The site on this actinomycete inorganic pyrophosphatase posed a mixed chemical problem: a nanobody had to accommodate charged side chains, exposed loop backbone and a proline-rich tail. All structures and outcomes were computed, with each verdict resting on a predicted interface rather than an assay.

Target: MGDFFALLDALARGNDLVVDRPRGRPHPRIPEAVYPLDYGHLLGTRGGDGAEVDVFVGSARGLGVVGVLLTTDLAKGDVETKVLLDCTADEIAAARAFCADVLRIGGELVPRPPPSPASSPSPPPSGTR

Starting nanobody: EVQLVESGGGLVQPGRSLTLSCAASGFTGNALWEGWYRQAPGKQRELVAAISVVETYYADSVKGRFTISRDNAKNSIYLQMNSLRPEDTALYYCAREYYDSGGDLTEVWGQGTQVTVSS

Co-folded model of the target and the binder:
């Protein structure tokens, strides 16, 4: 299955994660901008800006990719996709607020959708015996 | 081994309410999605409601009448079904989608609980 989120999850699992900005670390250029959860990147990957793919890393270990944040940074002139890996609901809200209200780069959430009924693999109905 | 057990089904009159429960055992991780499906006689299985850390989903036919919820402490999900109609009659299944320890996206299903809505 080639859906975007399944592929993105595979990318995250197949590449080393480096946390550059641990939770509580100030942004390097905006000291008052304190990261609300771990933030880093996937080694050996390339995002839309040519740099490695950025990831917010939550506390729900093993959960997987739950969505992405789309950001637009007018000062840098770029648009990015930031992966939400292992994030709880509160961590997603915190990451969005950080991007939107503190960094002022937006933070449009694209959630990972539920399985489609038509494409969801299912066991046979109980009526088989 | 991961098992899901549904309960709370039964025979009820139209307009009444039922609460379905789905308890998981043998699973201590986080689920990507948990949900309720149903299959009426002669029909395809359909997704009724689902819940994740990001959002909830409801089929149009049940919006406003059914509510899905999760109790993390009990590792359980629930489906509150209000204003039941004869067309809600079906075998209701819970299902959980998650990444196993090997990194494989895996689905587990319960055996189902019957809901029958009739006079």
């Amino acid at each position: 299955m080639g859906d975007f989120f399944a592929l993105l999850d595979a990318l995250a699992r197949g590449n080393d994660l480096v946390v550059d900005r641990p939770r509580g670390r100030p942004h390097p250029r905006i000291p008052e901008a304190v990261y609300p959860l771990d933030y880093g990147h996937l080694l050996g990957t390339r995002g839309g800006d040519g740099a490695e793919v950025d990831v917010f890393v939550g506390s729900a270990r093993g959960l997987g990719v739950v969505g992405v944040l789309l950001t637009t940074d007018l000062a840098k002139g770029d648009v990015e996709t930031k992966v939400l890996l292992d994030c709880t609901a509160d961590e997603i809200a915190a990451a969005r607020a950080f991007c939107a209200d503190v960094l002022r780069i937006g933070g449009e959430l694209v959630p990972r959708p539920p399985p489609s009924p038509a494409s969801s693999p299912s066991p046979p109905p109980s009526g088989t015996r | 081994e991961v098992q899901l057990v549904e309960s709370g089904g039964g025979l009820v009159q139209p307009g009444r309410s039922l609460t379905l429960s789905c308890a998981a055992s043998g699973f201590t991780g986080n689920a990507l999605w948990e949900g309720w499906y149903r299959q009426a006689p002669g029909k395809q299985r359909e997704l009724v409601a689902a819940i994740s850390v990001v959002e909830t989903y409801y089929a149009d036919s049940v919006k406003g009448r059914f509510t899905i919820s999760r109790d993390n402490a009990k590792n359980s999900i629930y489906l509150q079904m209000n204003s039941l109609r004869p067309e809600d009659t079906a075998l209701y299944y819970c299902a959980r989608e998650y990444y196993d320890s090997g990194g494989d996206l895996t689905e587990v299903w319960g055996q189902g609980t019957q809901v029958t809505v009739s006079s």

Numbering was sequential along each chain and followed no antibody scheme. Mutated residues belonged to the binder and their contact partners to the target. Each trial was compared with the parent, the best design up to that point.

Trial 1 combined Trp33Tyr, Glu55Gln and Tyr99Arg. Trp33 (CDR1) had lain along Pro113–Pro115, Glu55 (CDR2) had touched Pro111, and Tyr99 (CDR3) had hydrogen-bonded to Asp9 and Arg112. The complex was predicted to be far less stable. Arg99 paired with Asp9 but approached Arg13 and Arg112, suggesting charge repulsion, while Tyr33 bonded to the backbone of Arg112 instead of Pro113.

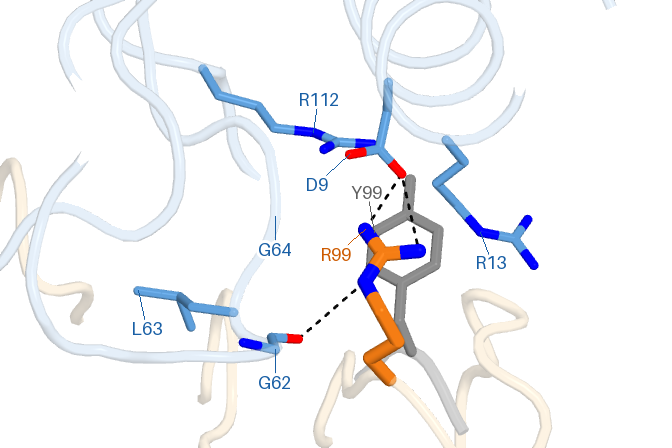
Tyr99Arg near target Asp9, Arg13 and Arg112, with the old side chain gray, the new one orange and the target blue. In every panel, a dashed line is a polar contact in that particular model; the text counts only contacts that most of the models share.

Trial 2 introduced Asn30Pro, Asp100Asn and Glu107Met. Asn30 (CDR1) had contacted Ala60, Arg61 and Leu63; in CDR3, Asp100 had lacked a steady partner and Glu107 had grazed Ser120 and Pro121. The computed call was better, and all three were carried forward. Pro30 rested against Gly62 and Leu63, Met107 reached Pro115, and binder framework Tyr37 engaged Pro115 and Pro117. Methionine probably suited the nonpolar proline surface better than a carboxylate.

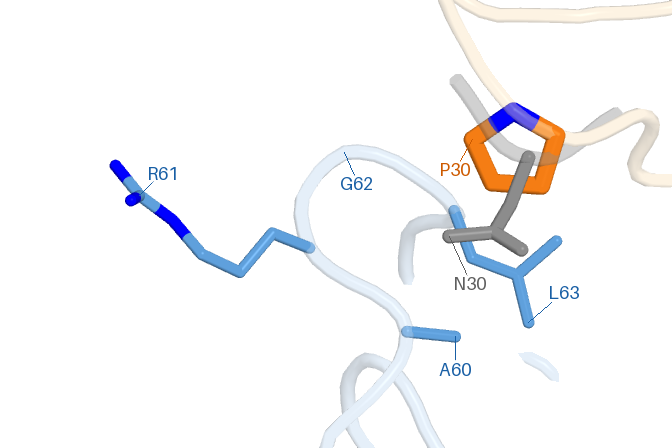
Asn30Pro beside target Ala60 to Leu63.

Trial 3 comprised Pro30Glu, Tyr99Phe and Leu105Ile. Pro30 had met Gly62 and Leu63, Tyr99 had bonded to Asp9 and Arg112, and Leu105 (CDR3) had brushed Arg112. With these mutations, modelled binding was much weaker. Glu30 made only glancing contact, and Phe99 kept the ring contacts without the hydrogen bonds. Either loss, with little to offset it, could have been responsible.

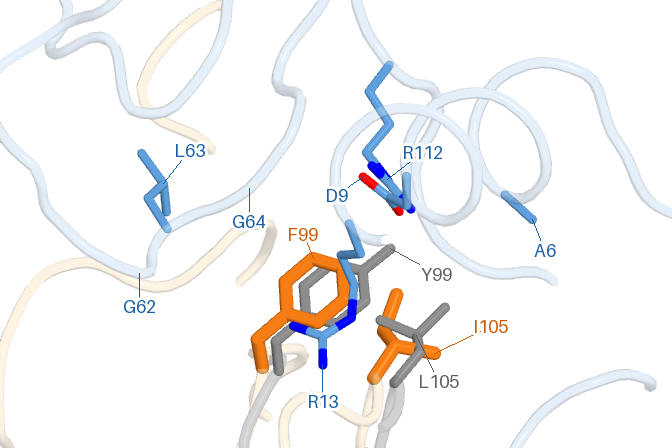
Tyr99Phe and Leu105Ile near target Asp9, Arg13 and Arg112.

Trial 4 paired Trp33Met with Leu105Gln. Trp33 had hydrogen-bonded to the backbone of Arg112 and Pro113, whereas Leu105 had only skirted Arg112. Predicted stability fell sharply. Gln105 gained a bond to Arg112, but Met33 retained only Pro114 and Pro115, presumably because it lacked the indole's broad face and NH donor.

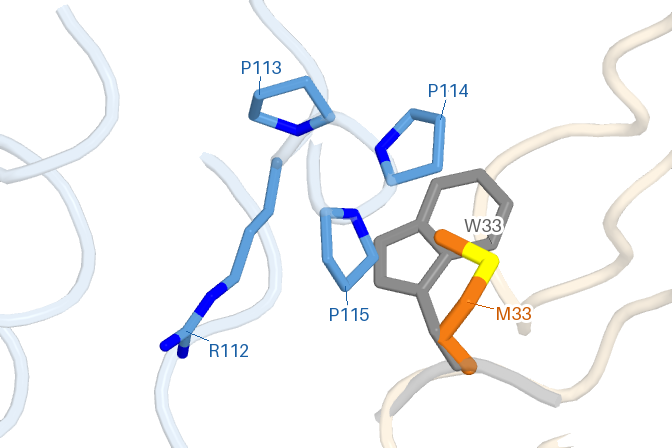
Trp33Met beside target Arg112 to Pro115.

Trial 5 altered CDR3 with Tyr99Asn, Gly103Tyr and Thr106Tyr. Tyr99 had bonded to Asp9 and Arg112, Gly103 had grazed Arg13, and Thr106 had made no lasting contact. The prediction was better, and this design became the parent. In a shifted pose, Asn99 bonded to the Leu63 backbone, Tyr103 to Asp86 and the Gly62 backbone, and Tyr106 lay along Pro123–Pro125. Binder Glu97 also formed a salt bridge with Arg112. The new rings plausibly broadened the interface, although no mutation was tested alone.

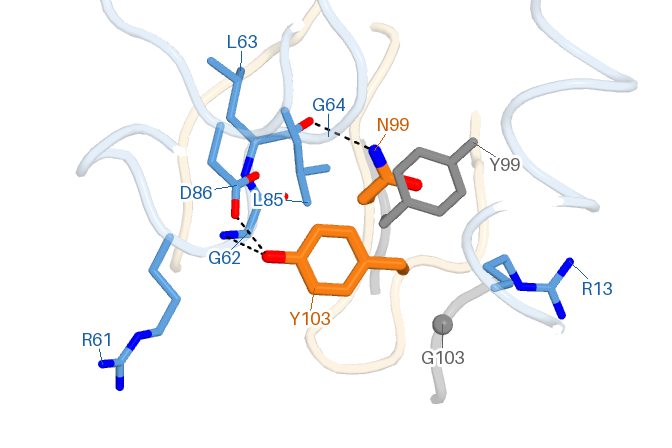
Tyr99Asn and Gly103Tyr near target Gly62, Leu63 and Asp86.

Trial 6 combined Pro30Asn, Glu97Ala and Met107Glu. Pro30 had touched Leu63, Glu97 (CDR3) had engaged Arg112 and Pro115, and Met107 had spanned Pro115 and Pro121. Once these were introduced, the modelled complex was far weaker. The pose moved, and although Asn30 still met Leu63, Ala97 and Glu107 scarcely reached the tail. Thinner packing around target Pro115 was a likely cause.

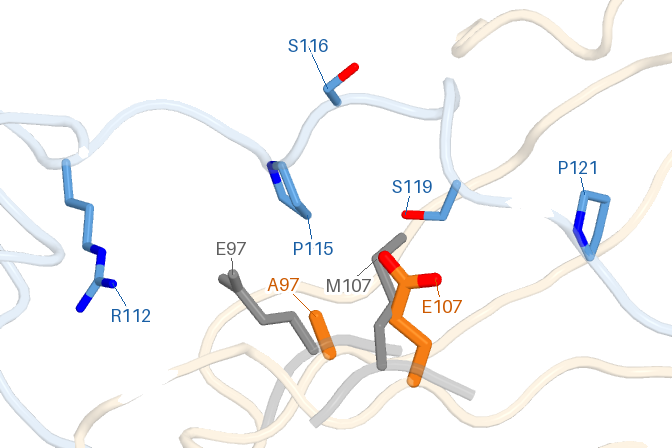
Met107Glu and Glu97Ala near target Arg112, Pro115 and Pro121.

Trial 7 introduced Tyr103Gly, Tyr106Ile and Met107Glu. Tyr103 had contacted Arg13, Gly62, Gly64 and Asp86, while Tyr106 and Met107 had covered tail prolines. A much less stable complex was predicted. The binder shifted, with Gly103 making only a backbone bond to Arg13, Ile106 finding no steady partner and Glu107 keeping only Pro121. Loss of both aromatic surfaces probably contributed.

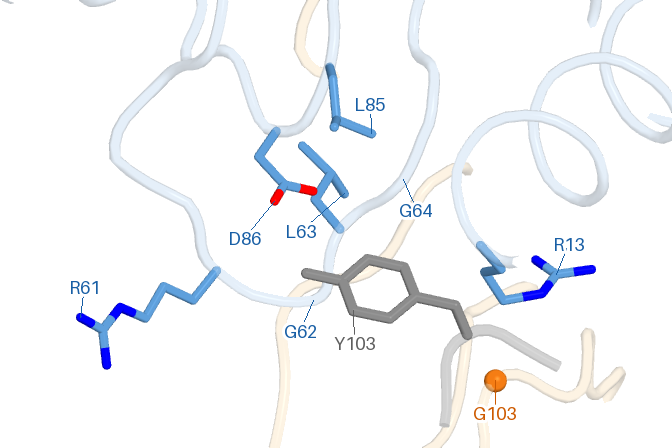
Tyr103Gly near target Arg13, Gly62 and Asp86.

Trial 8 paired Trp33Tyr with Tyr103Gly. Trp33 had covered Arg112–Pro115, and Tyr103 had bridged Gly62 and Asp86. The computed verdict was far worse. Tyr33 preserved the proline contacts but not the Pro113 backbone bond, and Gly103 reached only Arg13. The cost could have arisen at either position.

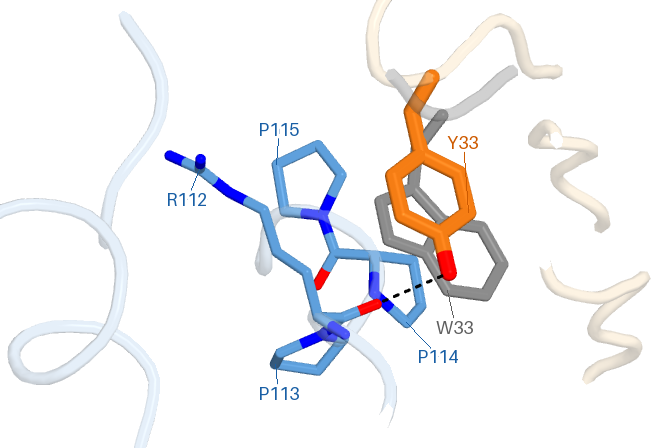
Trp33Tyr beside target Arg112 to Pro115.

Trial 9 made Trp33Leu and Tyr106Ser, replacing rings that had lain along Arg112–Pro115 and Pro123–Pro125, respectively. Binding was predicted to weaken greatly. In an altered pose, Leu33 touched only Pro114 and Pro115, and Ser106 had no lasting contact. Neither offered the aromatic face that proline rings often favor, which may explain the result.

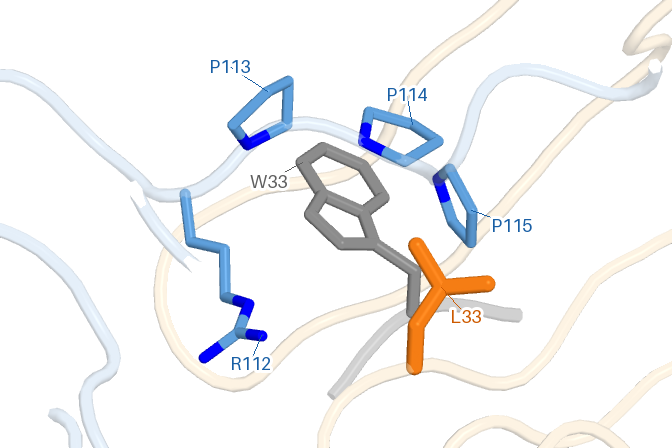
Trp33Leu beside target Arg112 to Pro115.

Trial 10 comprised Trp33Phe, Val53Leu and Glu97Gln. Trp33 had bonded to Arg112 and Pro113, Val53 (CDR2) had touched Leu63 and Val66, and Glu97 had met Arg112 and Pro115. The resulting complex was expected to be far less stable. The pose changed, Leu53 exchanged Leu63 for Ile92, and Gln97 disengaged. Phe33 still covered Arg112–Pro115 but formed no hydrogen bonds, suggesting that a ring alone was insufficient.

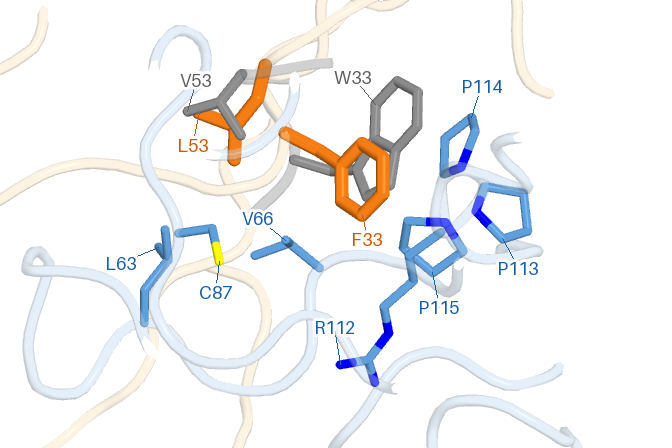
Trp33Phe and Val53Leu near target Leu63, Val66 and Arg112 to Pro115.

Trial 11 paired Val54Ile with Tyr103Gln. Val54 (CDR2) had touched Pro111, and Tyr103 had bonded to Gly62 and Asp86. The predicted call was much worse. Ile54 added Val66 and Ile92, but Gln103 merely brushed Arg13, and binder Asn99 lost its bond to Leu63. The CDR3 losses apparently outweighed the extra nonpolar contact.

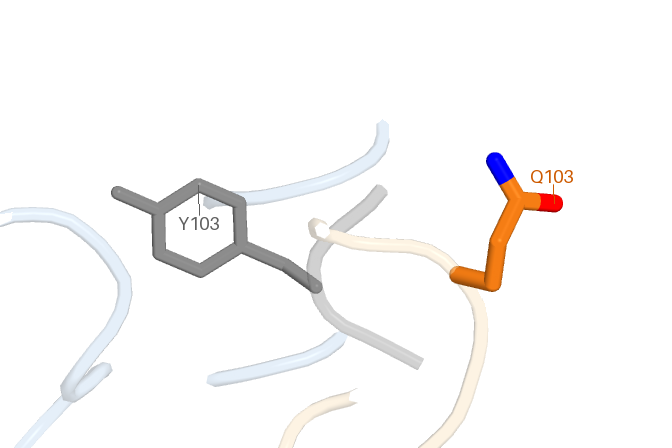
Tyr103Gln, with the old binder superimposed on the new pose.

Trial 12 introduced Tyr57Pro and Glu97Leu. Tyr57 (CDR2) had rested against Pro114, and Glu97 had paired with Arg112 beside Pro115. With both in place, the modelled complex was tighter, and this design became the parent. Pro57 hardly reached Pro114, whereas Leu97 contacted Pro115 and Pro121, and binder Trp109 gained Pro117. Nonpolar packing against the tail seemingly more than repaid the lost salt bridge.

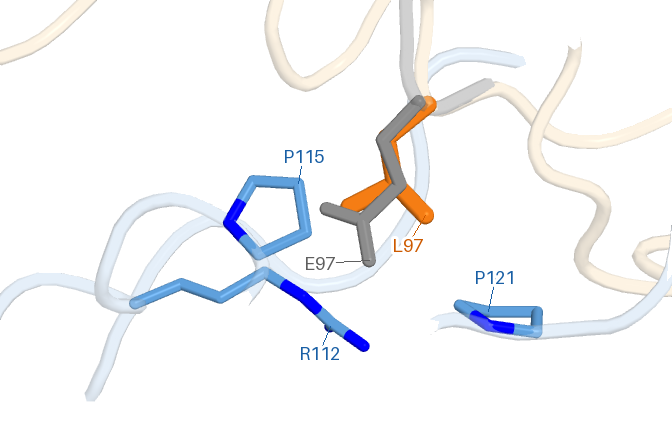
Glu97Leu near target Arg112, Pro115 and Pro121.

Trial 13 combined Pro30Gly, Tyr106Lys and Met107Val. Pro30 had met Gly62 and Leu63, Tyr106 had covered Pro123–Pro125, and Met107 had engaged Pro115 and Ser120–Ser122. The complex was predicted to be less stable. Gly30 only skimmed Leu63, and neither Lys106 nor Val107 held a partner, so reduced coverage of loop and tail was the probable cause.

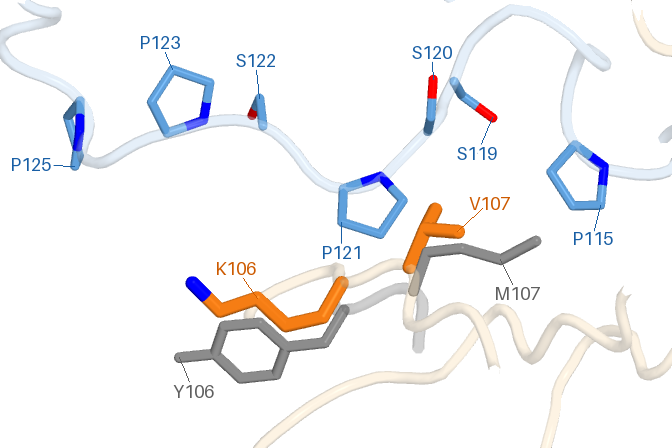
Met107Val and Tyr106Lys near target Pro115, Pro121, Pro123 and Pro125.

Trial 14 comprised Leu32Thr, Tyr103Asn and Leu105Phe. Leu32 (CDR1) had sat among Leu63, Gly64, Val66 and Arg112, Tyr103 had bridged Gly62 and Asp86, and Leu105 had touched Pro121. The computed outcome was far worse. Thr32 made only a bond to the Leu63 backbone, and Asn103 grazed Arg13. Phe105 reached Asp9, Leu63 and Gly64, apparently without compensating for the two smaller side chains.

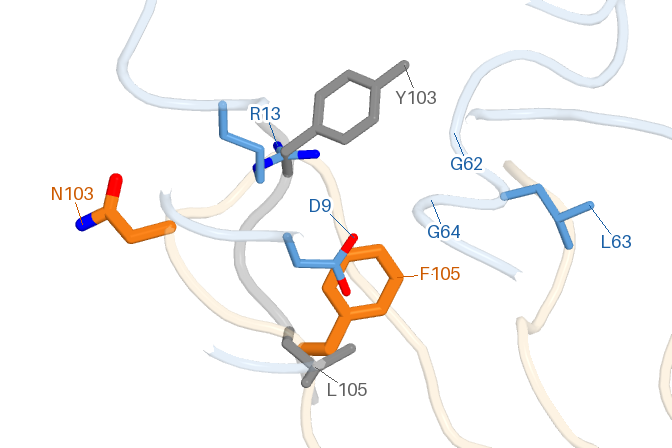
Tyr103Asn and Leu105Phe near target Asp9, Arg13 and Gly62 to Gly64, with the old binder superimposed on the new pose.

Trial 15 introduced Leu32Ser, Trp33Tyr and Met107Val. Leu32 had contacted Leu63, Gly64, Val66 and Arg112, Trp33 had lined Arg112–Pro115, and Met107 had met Pro115 and Ser120–Ser122. Predicted binding became much weaker. As the pose shifted, Ser32 retained only marginal contacts, Tyr33 lacked the Pro113 bond and Val107 kept only Pro115. Smaller side chains probably left all three sites underfilled.

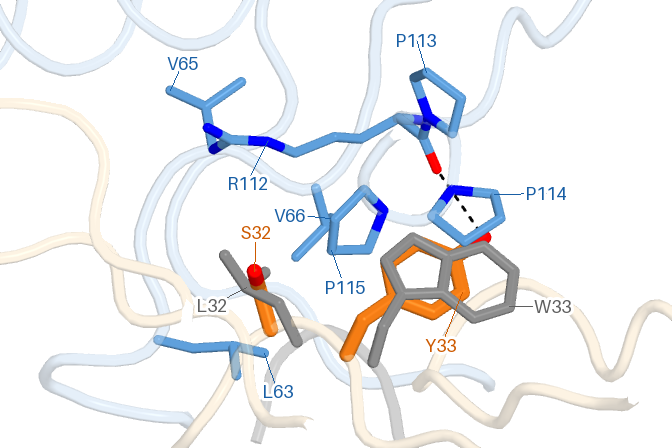
Trp33Tyr and Leu32Ser near target Leu63, Val66 and Arg112 to Pro115.

The best design was that of trial 12, which had a confidently modelled interface and was predicted to be far better than the start. It carried Asn30Pro, Tyr57Pro, Glu97Leu, Tyr99Asn, Asp100Asn, Gly103Tyr, Thr106Tyr and Glu107Met.

Final nanobody: EVQLVESGGGLVQPGRSLTLSCAASGFTGPALWEGWYRQAPGKQRELVAAISVVETPYADSVKGRFTISRDNAKNSIYLQMNSLRPEDTALYYCARLYNNSGYDLYMVWGQGTQVTVSS

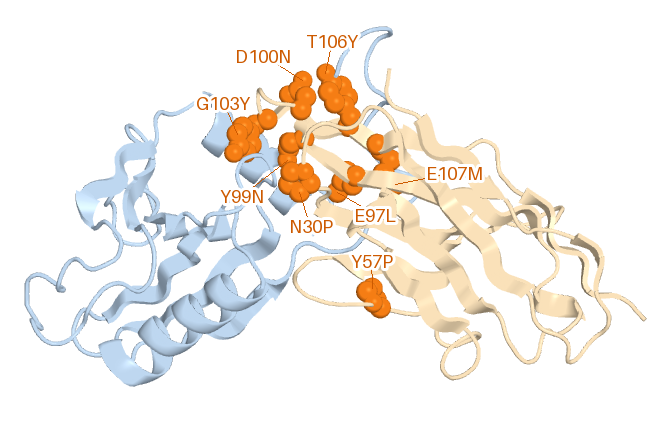
The final complex, with the target pale blue, the binder pale orange and side chains differing from the start as orange spheres.

Overall, the predictions favored aromatic and nonpolar coverage of the target's prolines, supported by hydrogen bonds to its backbone. Along the tail, this meant binder Trp33 as both ring and donor, Tyr106 against Pro123–Pro125, and Leu97 and Met107 around Pro115 and Pro121. At target Gly62–Val66, they favored nonpolar binder Pro30, Leu32 and Val53, with Asn99 bonding to backbone and Tyr103 bridging to Asp86. Designs fared worse with smaller residues at binder positions 32, 33, 103 or 106, glutamate at 30 or 107, valine at 107, or arginine at 99 near the target's arginines. Because mutations always came in groups, each of these preferences remained an inference.